Student: The target is a putative nickel-responsive regulator from Dictyoglomus thermophilum: MTKIVRFGVSVEEDLLENFDKIIENKGYNSRSEAIRDLMRDYIIKEKWNIKSEKVAGSISLIYEHDVYGLSEKLTDIQHHYHDVIISTLHVHLDEKNCMEVILVRGKVEKIKKLYNEISSLKWVRHTNISITDII

The starting design is a 77-residue minibinder: QISIRIYPNSGLDESEAALLAIAALIVALSNDRRIKRLAIRAARRSDREALLEAIRRSDLSEELREGAIRAAREHLQ

This is the structural model for those sequences.
């Protein structure tokens, strides 16, 4: 059962005015909604700095599908890291480009190694990692 | 065309794994933070209709939206 807790903060007027303008432009319906997202984002960022923590997230990458050996190399890497991979999603973006989204869960240390191996491949572009607690 | 592969040791059934994968696709491709928030919330709640709504409202190309909806219908009950 999730309990809601209220707390208060004291802030400078100009800081709050600027904050309110920014979150309205981002489409937040309330300060509480925005602050909850900021708190979640900060906690996730701090967990990412702790090797023994377990996190969930996704790794995305773009590559050209007709580069010799790349698809096989990506598959080999994924098999090596199978213990942190939940699922993969493959999509053809256009005639040349494929996107792979790799859903991961496990120790930060191993997920970082996976991300670094993929990011270092010569013909892989636009790699990104997004950490979240969606699992 | 979108294909999804589920790893045997995930501990998730096909519907759960596919829902998460499609949500991750939206997060990876959308430039709209509101759409990303919708996808993440749908994933946390395992809410199929919320995920479909996030796809429909997304700034993804029409082809990608149609592909994601087809993948969702194929894998989500």
């Amino acid at each position: 059962m999730t309990k809601i807790v209220r707390f208060g903060v004291s802030v400078e007027e100009d800081l709050l005015e600027n904050f309110d303008k920014i979150i309205e432009n981002k489409g937040y319906n309330s300060r509480s909604e925005a602050i909850r997202d900021l708190m979640r984002d900060y906690i996730i960022k701090e967990k990412w700095n702790i090797k023994s923590e377990k996190v969930a997230g996704s790794i995305s990458l773009i590559y050209e599908h007709d580069v010799y050996g790349l698809s096989e190399k990506l598959t080999d890497i994924q098999h090596h890291y199978h213990d942190v991979i939940i699922s993969t999603l493959h999509v053809h973006l256009d005639e040349k480009n494929c996107m792979e989204v790799i859903l991961v869960r496990g120790k930060v240390e191993k997920i970082k190694k996976l991300y670094n191996e993929i990011s270092s491949l010569k013909w892989v572009r636009h790699t990104n990692i997004s950490i979240t607690d969606i699992i | 065309q979108i294909s999804i592969r589920i790893y045997p040791n995930s501990g998730l059934d096909e519907s759960e794994a596919a829902l998460l994968a499609i949500a991750a696709l939206i997060v990876a491709l959308s430039n709209d933070r509101r759409i990303k928030r919708l996808a993440i919330r749908a994933a946390r709640r395992s809410d199929r209709e919320a995920l479909l709504e996030a796809i429909r409202r997304s700034d993804l190309s029409e082809e990608l939206r149609e592909g994601a909806i087809r993948a969702a219908r194929e894998h989500l009950q």

Where do they meet?

Tutor: The binder's first strand pairs, backbone to backbone, with the target strand carrying I86, T88 and H90. Binder I2, I4, A21 and L25 gather around target L89, while the binder's second helix reaches target Y28, E33 and I134. All structures and effects on binding here come from computation rather than experiment. Each round makes changes to the parent sequence, meaning the best binder so far.

Student: In round 1, does the R5D, L51I, L64M variant gain or lose affinity?

Tutor: It loses predicted affinity. Binder D5 keeps the backbone hydrogen bond to target T88, position 51 stays out of contact, and M64 settles against target V91. Binder A21 leaves target L89, which may matter, but no single change can be blamed.

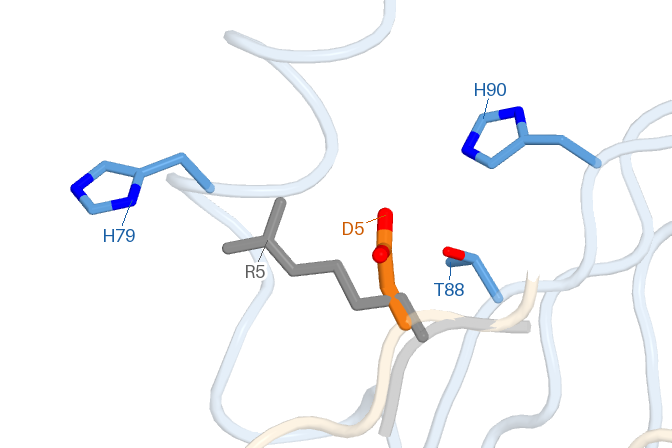
R5D near target H79, T88 and H90, with the old side chain gray, the new one orange and target residues blue. Throughout, dashed lines are the polar contacts of just the one model drawn; the text follows the consensus of the predictions, so the two can differ.

Student: Up, down or flat: binding after I2L in round 2?

Tutor: Flat, as modelled, so the parent stays. Leucine lies against target L89 and V91 just as isoleucine does, suggesting that this hydrophobic patch accepts either shape.

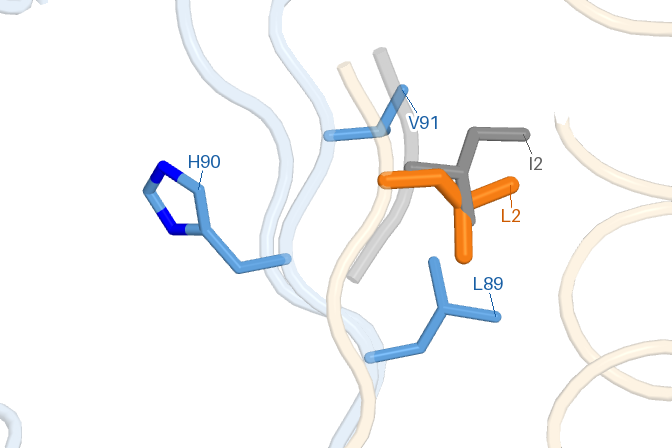
I2L beside target L89, H90 and V91.

Student: With S10D, A24Y and R41H in round 3, does the binder hold on as well as before?

Tutor: Yes, just as well in the prediction, and nothing is kept. Where the small A24 hardly reaches the target, tyrosine meets target S58, L103 and I135. However, H41 gives up the salt bridge to target E33, and D10 loses contact with target I86. Gains and losses may cancel.

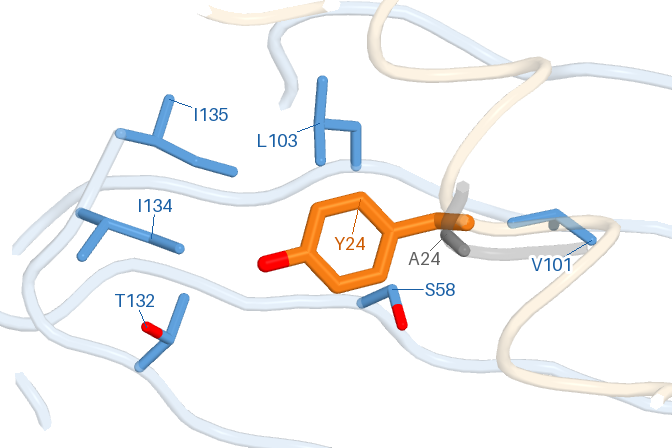
A24Y among target S58, V101, L103 and I135.

Student: Would round 4's I4E, L25M, A43W and R44K count as affinity-maturing?

Tutor: No, they sharply erode predicted affinity. In the parent, I4 and L25 touch target L89, and A43 and R44 touch target I134. The variant cannot be placed reliably, so its contacts are unknown. Burying a charge at position 4 or crowding in a tryptophan at 43 could be costly, but neither is tested alone.

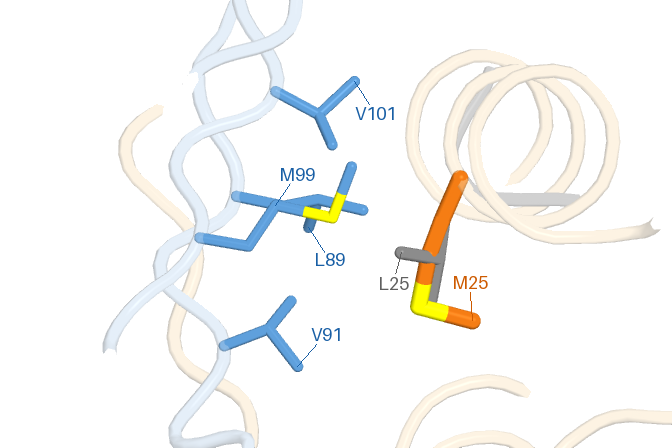
L25M with target L89, V91, M99 and V101.

Student: Is affinity gained or lost with R34E, R37E and R57K in round 5?

Tutor: Neither, by the prediction. In the binder's second helix, position 37 trades contact with target Y28 for a salt bridge to target K26, while E34 and K57 make no lasting contact. The new charge pair brings no evident net benefit, and the starting design remains the parent.

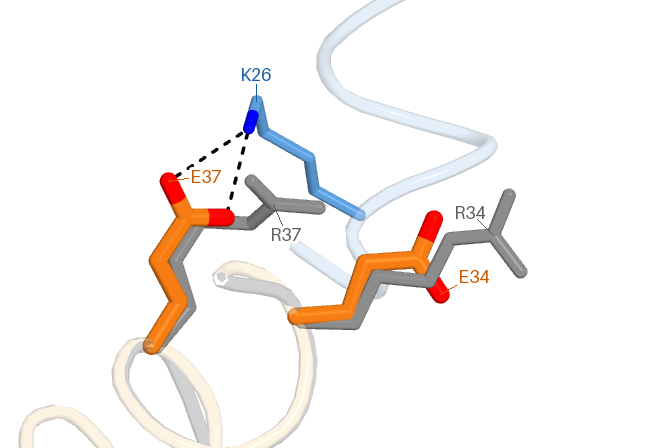
R37E and R34E near target K26, with the old binder laid onto the new pose.

Student: Does G67Q in round 6 send binding up, down or nowhere?

Tutor: Up, as computed, and G67Q joins the parent sequence. Glycine in the binder's fourth helix has no stable contact, whereas glutamine grazes target V91 and H92. Elsewhere, binder A28 meets target M99 and binder R34 hydrogen-bonds to target N29. Glutamine's light touch hardly explains the gain; it may also steady the helix, since it favors that shape more than flexible glycine does.

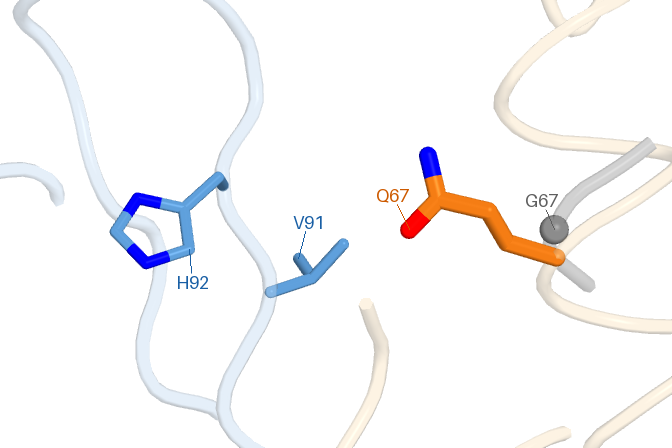
G67Q beside target V91 and H92.

Student: Round 7 puts I2L on this new parent. Does it hold on as well?

Tutor: Yes, it is expected to hold just as well, and it isn't adopted. Either side chain again covers target L89 and V91, consistent with a conservative swap.

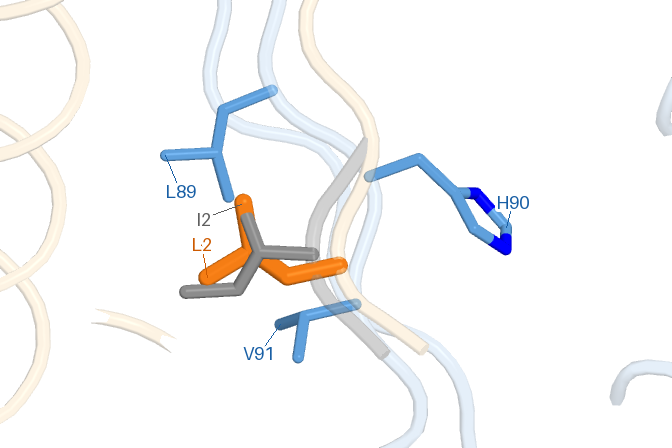
I2L against target L89, H90 and V91.

Student: Do I2L, A28V and Q77N mature affinity in round 8?

Tutor: No, predicted affinity stays flat. Valine in the binder's first helix keeps alanine's contact with target M99 and adds target S60. Binder L2 keeps the usual partners, and position 77 stays off the interface. The extra contact doesn't earn the set a place.

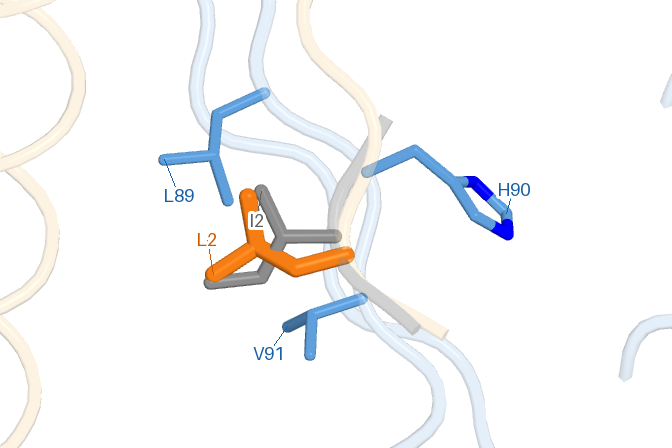
I2L next to target L89, H90 and V91.

Student: Round 9 brings L12F, A17S and A28V. A gain or a loss?

Tutor: Neither is predicted, so the parent stands. Binder F12 extends from target I86 to R105, S17 retains a backbone hydrogen bond to target S87, and V28 spreads across target S60, M99 and V101. Meanwhile binder Y7 and S10 stop resting on target I86, perhaps offsetting the additions.

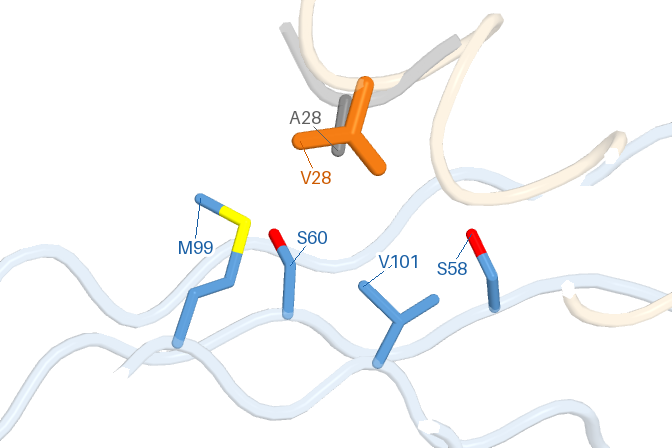
A28V among target S58, S60, M99 and V101.

Student: Up, down or flat after S3Q, G11Q and L64R in round 10?

Tutor: Down, in the prediction. That is despite new hydrogen bonds from Q11 to target R105 and from R64 to the backbone of target H92 and L93, with Q3 preserving the strand pairing. Binder S10 loses its contacts with target I86 and R105. Replacing the neighboring glycine might strain that loop, though the changes can't be separated.

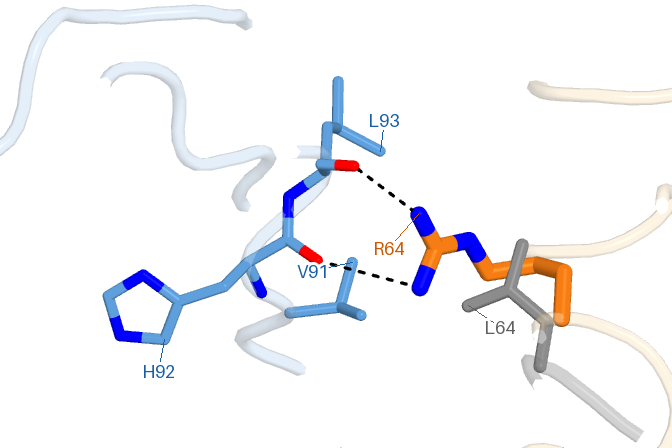
L64R beside target V91, H92 and L93.

Student: Does round 11's variant, with I2L, A28V, N31E and E63S, keep its hold?

Tutor: Yes, its modelled hold matches that of the parent, which stays. Binder L2 still touches target L89 and V91, and V28 again adds target S60. Positions 31 and 63 make no persistent contact before or after, which fits the lack of effect.

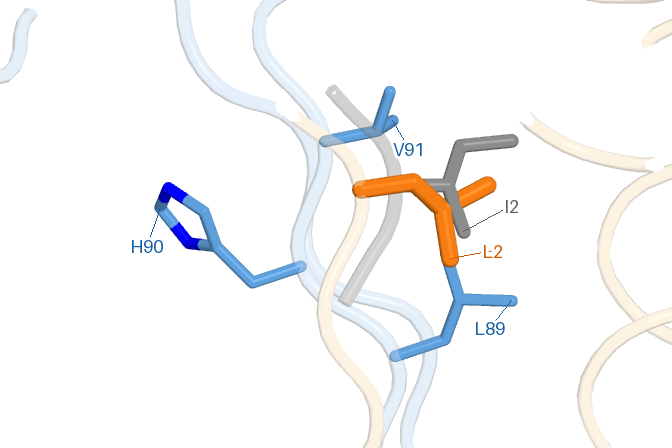
I2L with target L89, H90 and V91.

Student: Would Y7F in round 12 be an affinity-maturing change?

Tutor: No, computed affinity is level, and it isn't kept. Phenylalanine retains tyrosine's contacts with target H79, H82, I85 and I86 and adds target Q78 and T88. The hydroxyl therefore seems dispensable at this binder loop position.

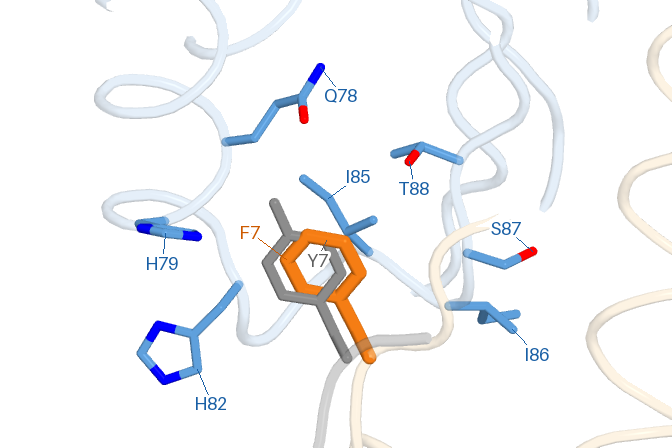
Y7F among target Q78, H79, H82, I85, I86 and T88.

Student: Do R5D, R34E, I40V and S46G gain or lose affinity in round 13?

Tutor: Neither, as predicted, so none carries forward. Binder E34 loses the hydrogen bond to target N29, V40 picks up target I134, and G46 makes no steady contact. D5 still pairs with target T88, presumably because that bond uses only backbone atoms.

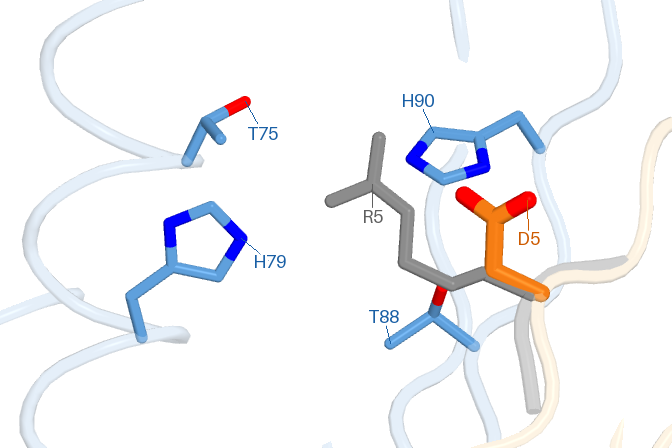
R5D near target T75, H79, T88 and H90.

Student: Round 14 combines I2L, Y7F, L12F and E63S. Up, down or flat?

Tutor: Slightly up in predicted binding, and all four enter the parent sequence. Binder F7 gains target Q78 and T88 while leaving H79, and F12 adds target R105 to its contact with I86. L2 keeps the same partners and S63 has none. Each change has appeared in a flat round, so small effects may be adding up.

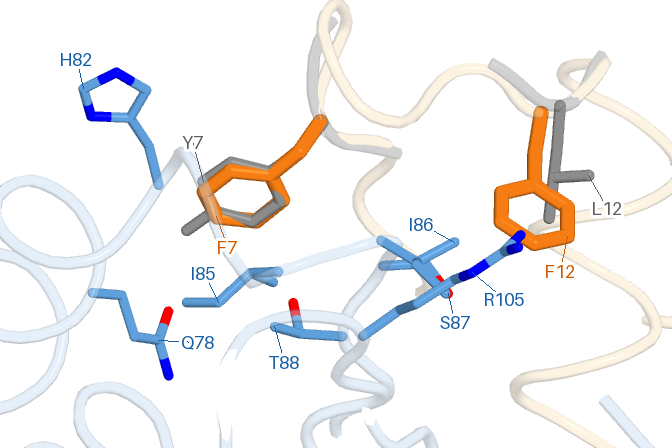
Y7F and L12F with target Q78, H82, I85, I86, T88 and R105.

Student: With I40A in round 15, does the binder hold on as well?

Tutor: Yes, just as well by computation, though the parent keeps isoleucine. Alanine still touches target I134, so this spot on the binder's second helix apparently needs little bulk.

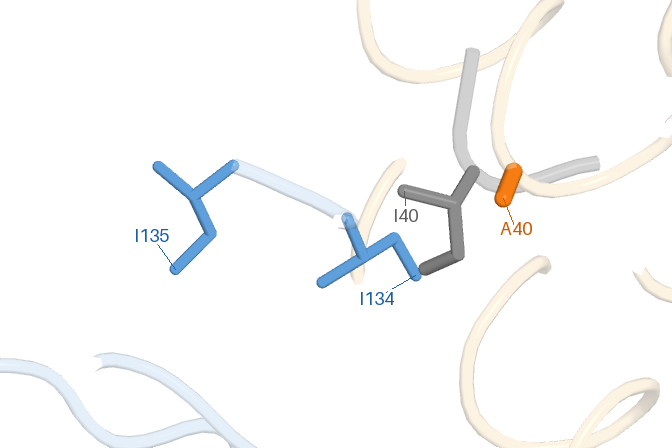
I40A beside target I134 and I135.

Student: Are I6P, A17S and L64V in round 16 affinity-maturing?

Tutor: Yes, they mature predicted affinity, and this variant becomes the parent. Binder P6, like isoleucine, only brushes target I86 and S87. S17 loses the backbone hydrogen bond to target S87, and V64 keeps target L93 but leaves V91. Binder L29 now reaches target L93 too. These contacts don't readily explain the gain; proline might restrict the backbone to a useful shape, but it isn't tested alone.

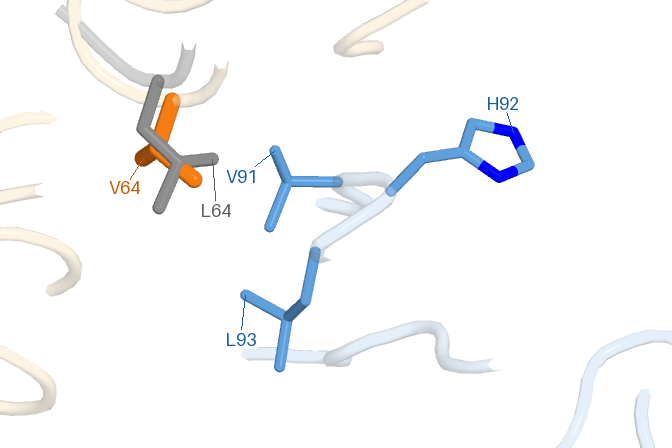
L64V near target V91, H92 and L93.

Student: Does I4M gain or lose affinity in round 17?

Tutor: It loses a great deal of predicted affinity. Both side chains touch target L89, so that contact alone doesn't account for it, although binder S10 also loses its bond to target R105 and binder L20 leaves target L103. Isoleucine branches close to the backbone and favors strands, so it may brace this strand better than flexible methionine.

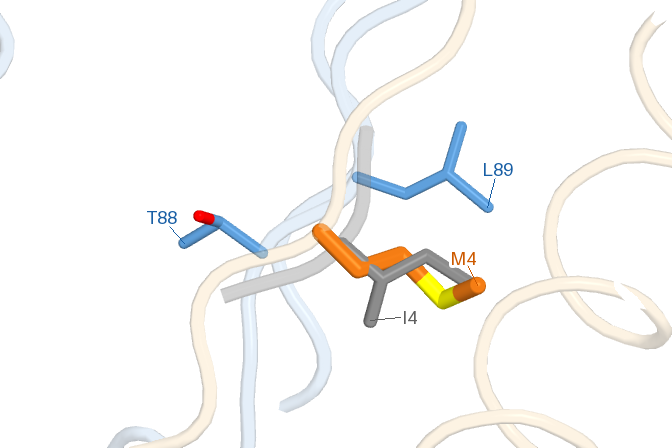
I4M beside target T88 and L89.

Student: Is binding up, down or flat after F7S in round 18?

Tutor: Probably down, though the prediction leaves some doubt, and F7 stays. Serine keeps the backbone pairing with target I86 and hydrogen-bonds to the backbone of target I85, but loses the ring's packing against target Q78, H82, I85 and T88. A small polar group seems a poor substitute for that broad surface.

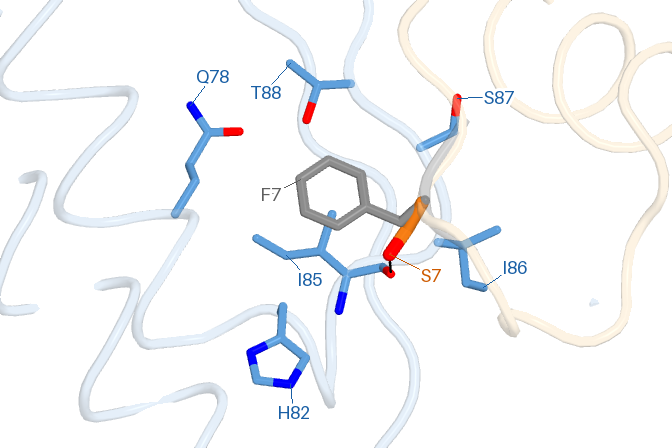
F7S among target Q78, H82, I85, I86 and T88.

Student: With F7L, R33Y and R44F in round 19, does the binder still hold on as well?

Tutor: No, it is predicted to hold far less well. In the parent, R33 forms a salt bridge with target E33 and bonds to the backbone of target K26 and G27, while R44 bonds to the backbone of target D133 and I135. The variant has no dependable pose to compare. Losing both arginines along with the ring at position 7 plausibly removes several anchors at once, but their shares are unknown.

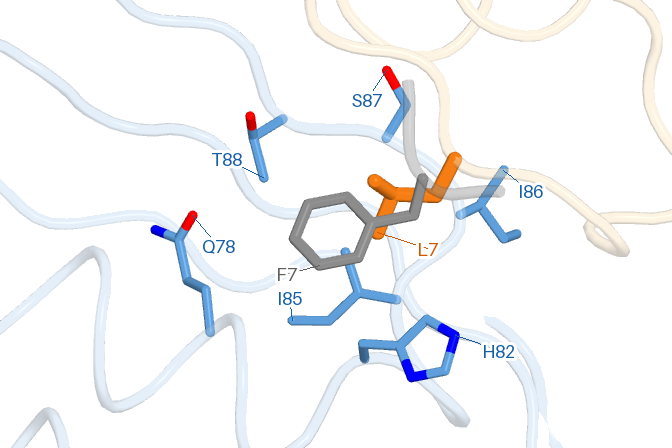
F7L with target Q78, H82, I85, I86 and T88.

Student: Which design comes out best overall?

Tutor: The parent from round 16, predicted to bind far better than the start. It carries I2L, I6P, Y7F, L12F, A17S, E63S, L64V and G67Q: QLSIRPFPNSGFDESESALLAIAALIVALSNDRRIKRLAIRAARRSDREALLEAIRRSDLSESVREQAIRAAREHLQ

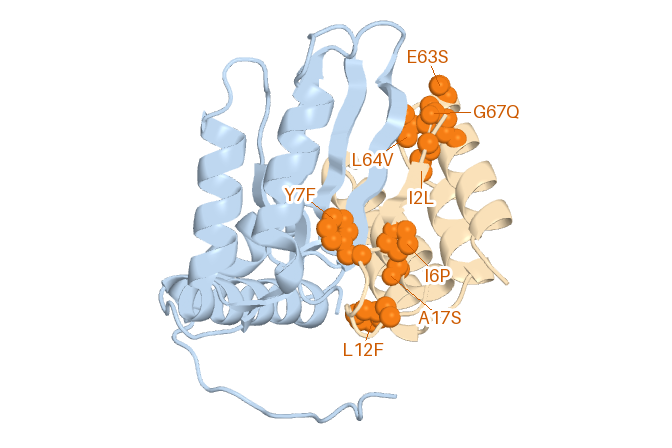
The final complex, with the target pale blue, the binder pale orange and side chains that differ from the start as orange spheres.

Student: What does this target want from a binder?

Tutor: The predictions favor a strand whose positions 3, 5 and 7 pair with the backbone of target H90, T88 and I86, backed by hydrophobic residues at binder 2, 4, 21 and 25 around target L89. Position 2 takes leucine or isoleucine, position 4 does best with isoleucine, and position 7 suits phenylalanine or tyrosine. They also favor glutamine over glycine at 67, beside target V91 and H92, and binder P6, S17 and V64 as a set. Binder arginines 33 and 44 supply hydrogen bonds to the target's backbone, though neither is tested alone.

They argue against methionine at 4, probably against serine at 7, and against replacing that ring and both arginines together. A charge at 4 is also suspect. Extra contacts are no guarantee: variants with larger side chains at binder 24 or 28 reach more target residues from those positions without improving predicted binding.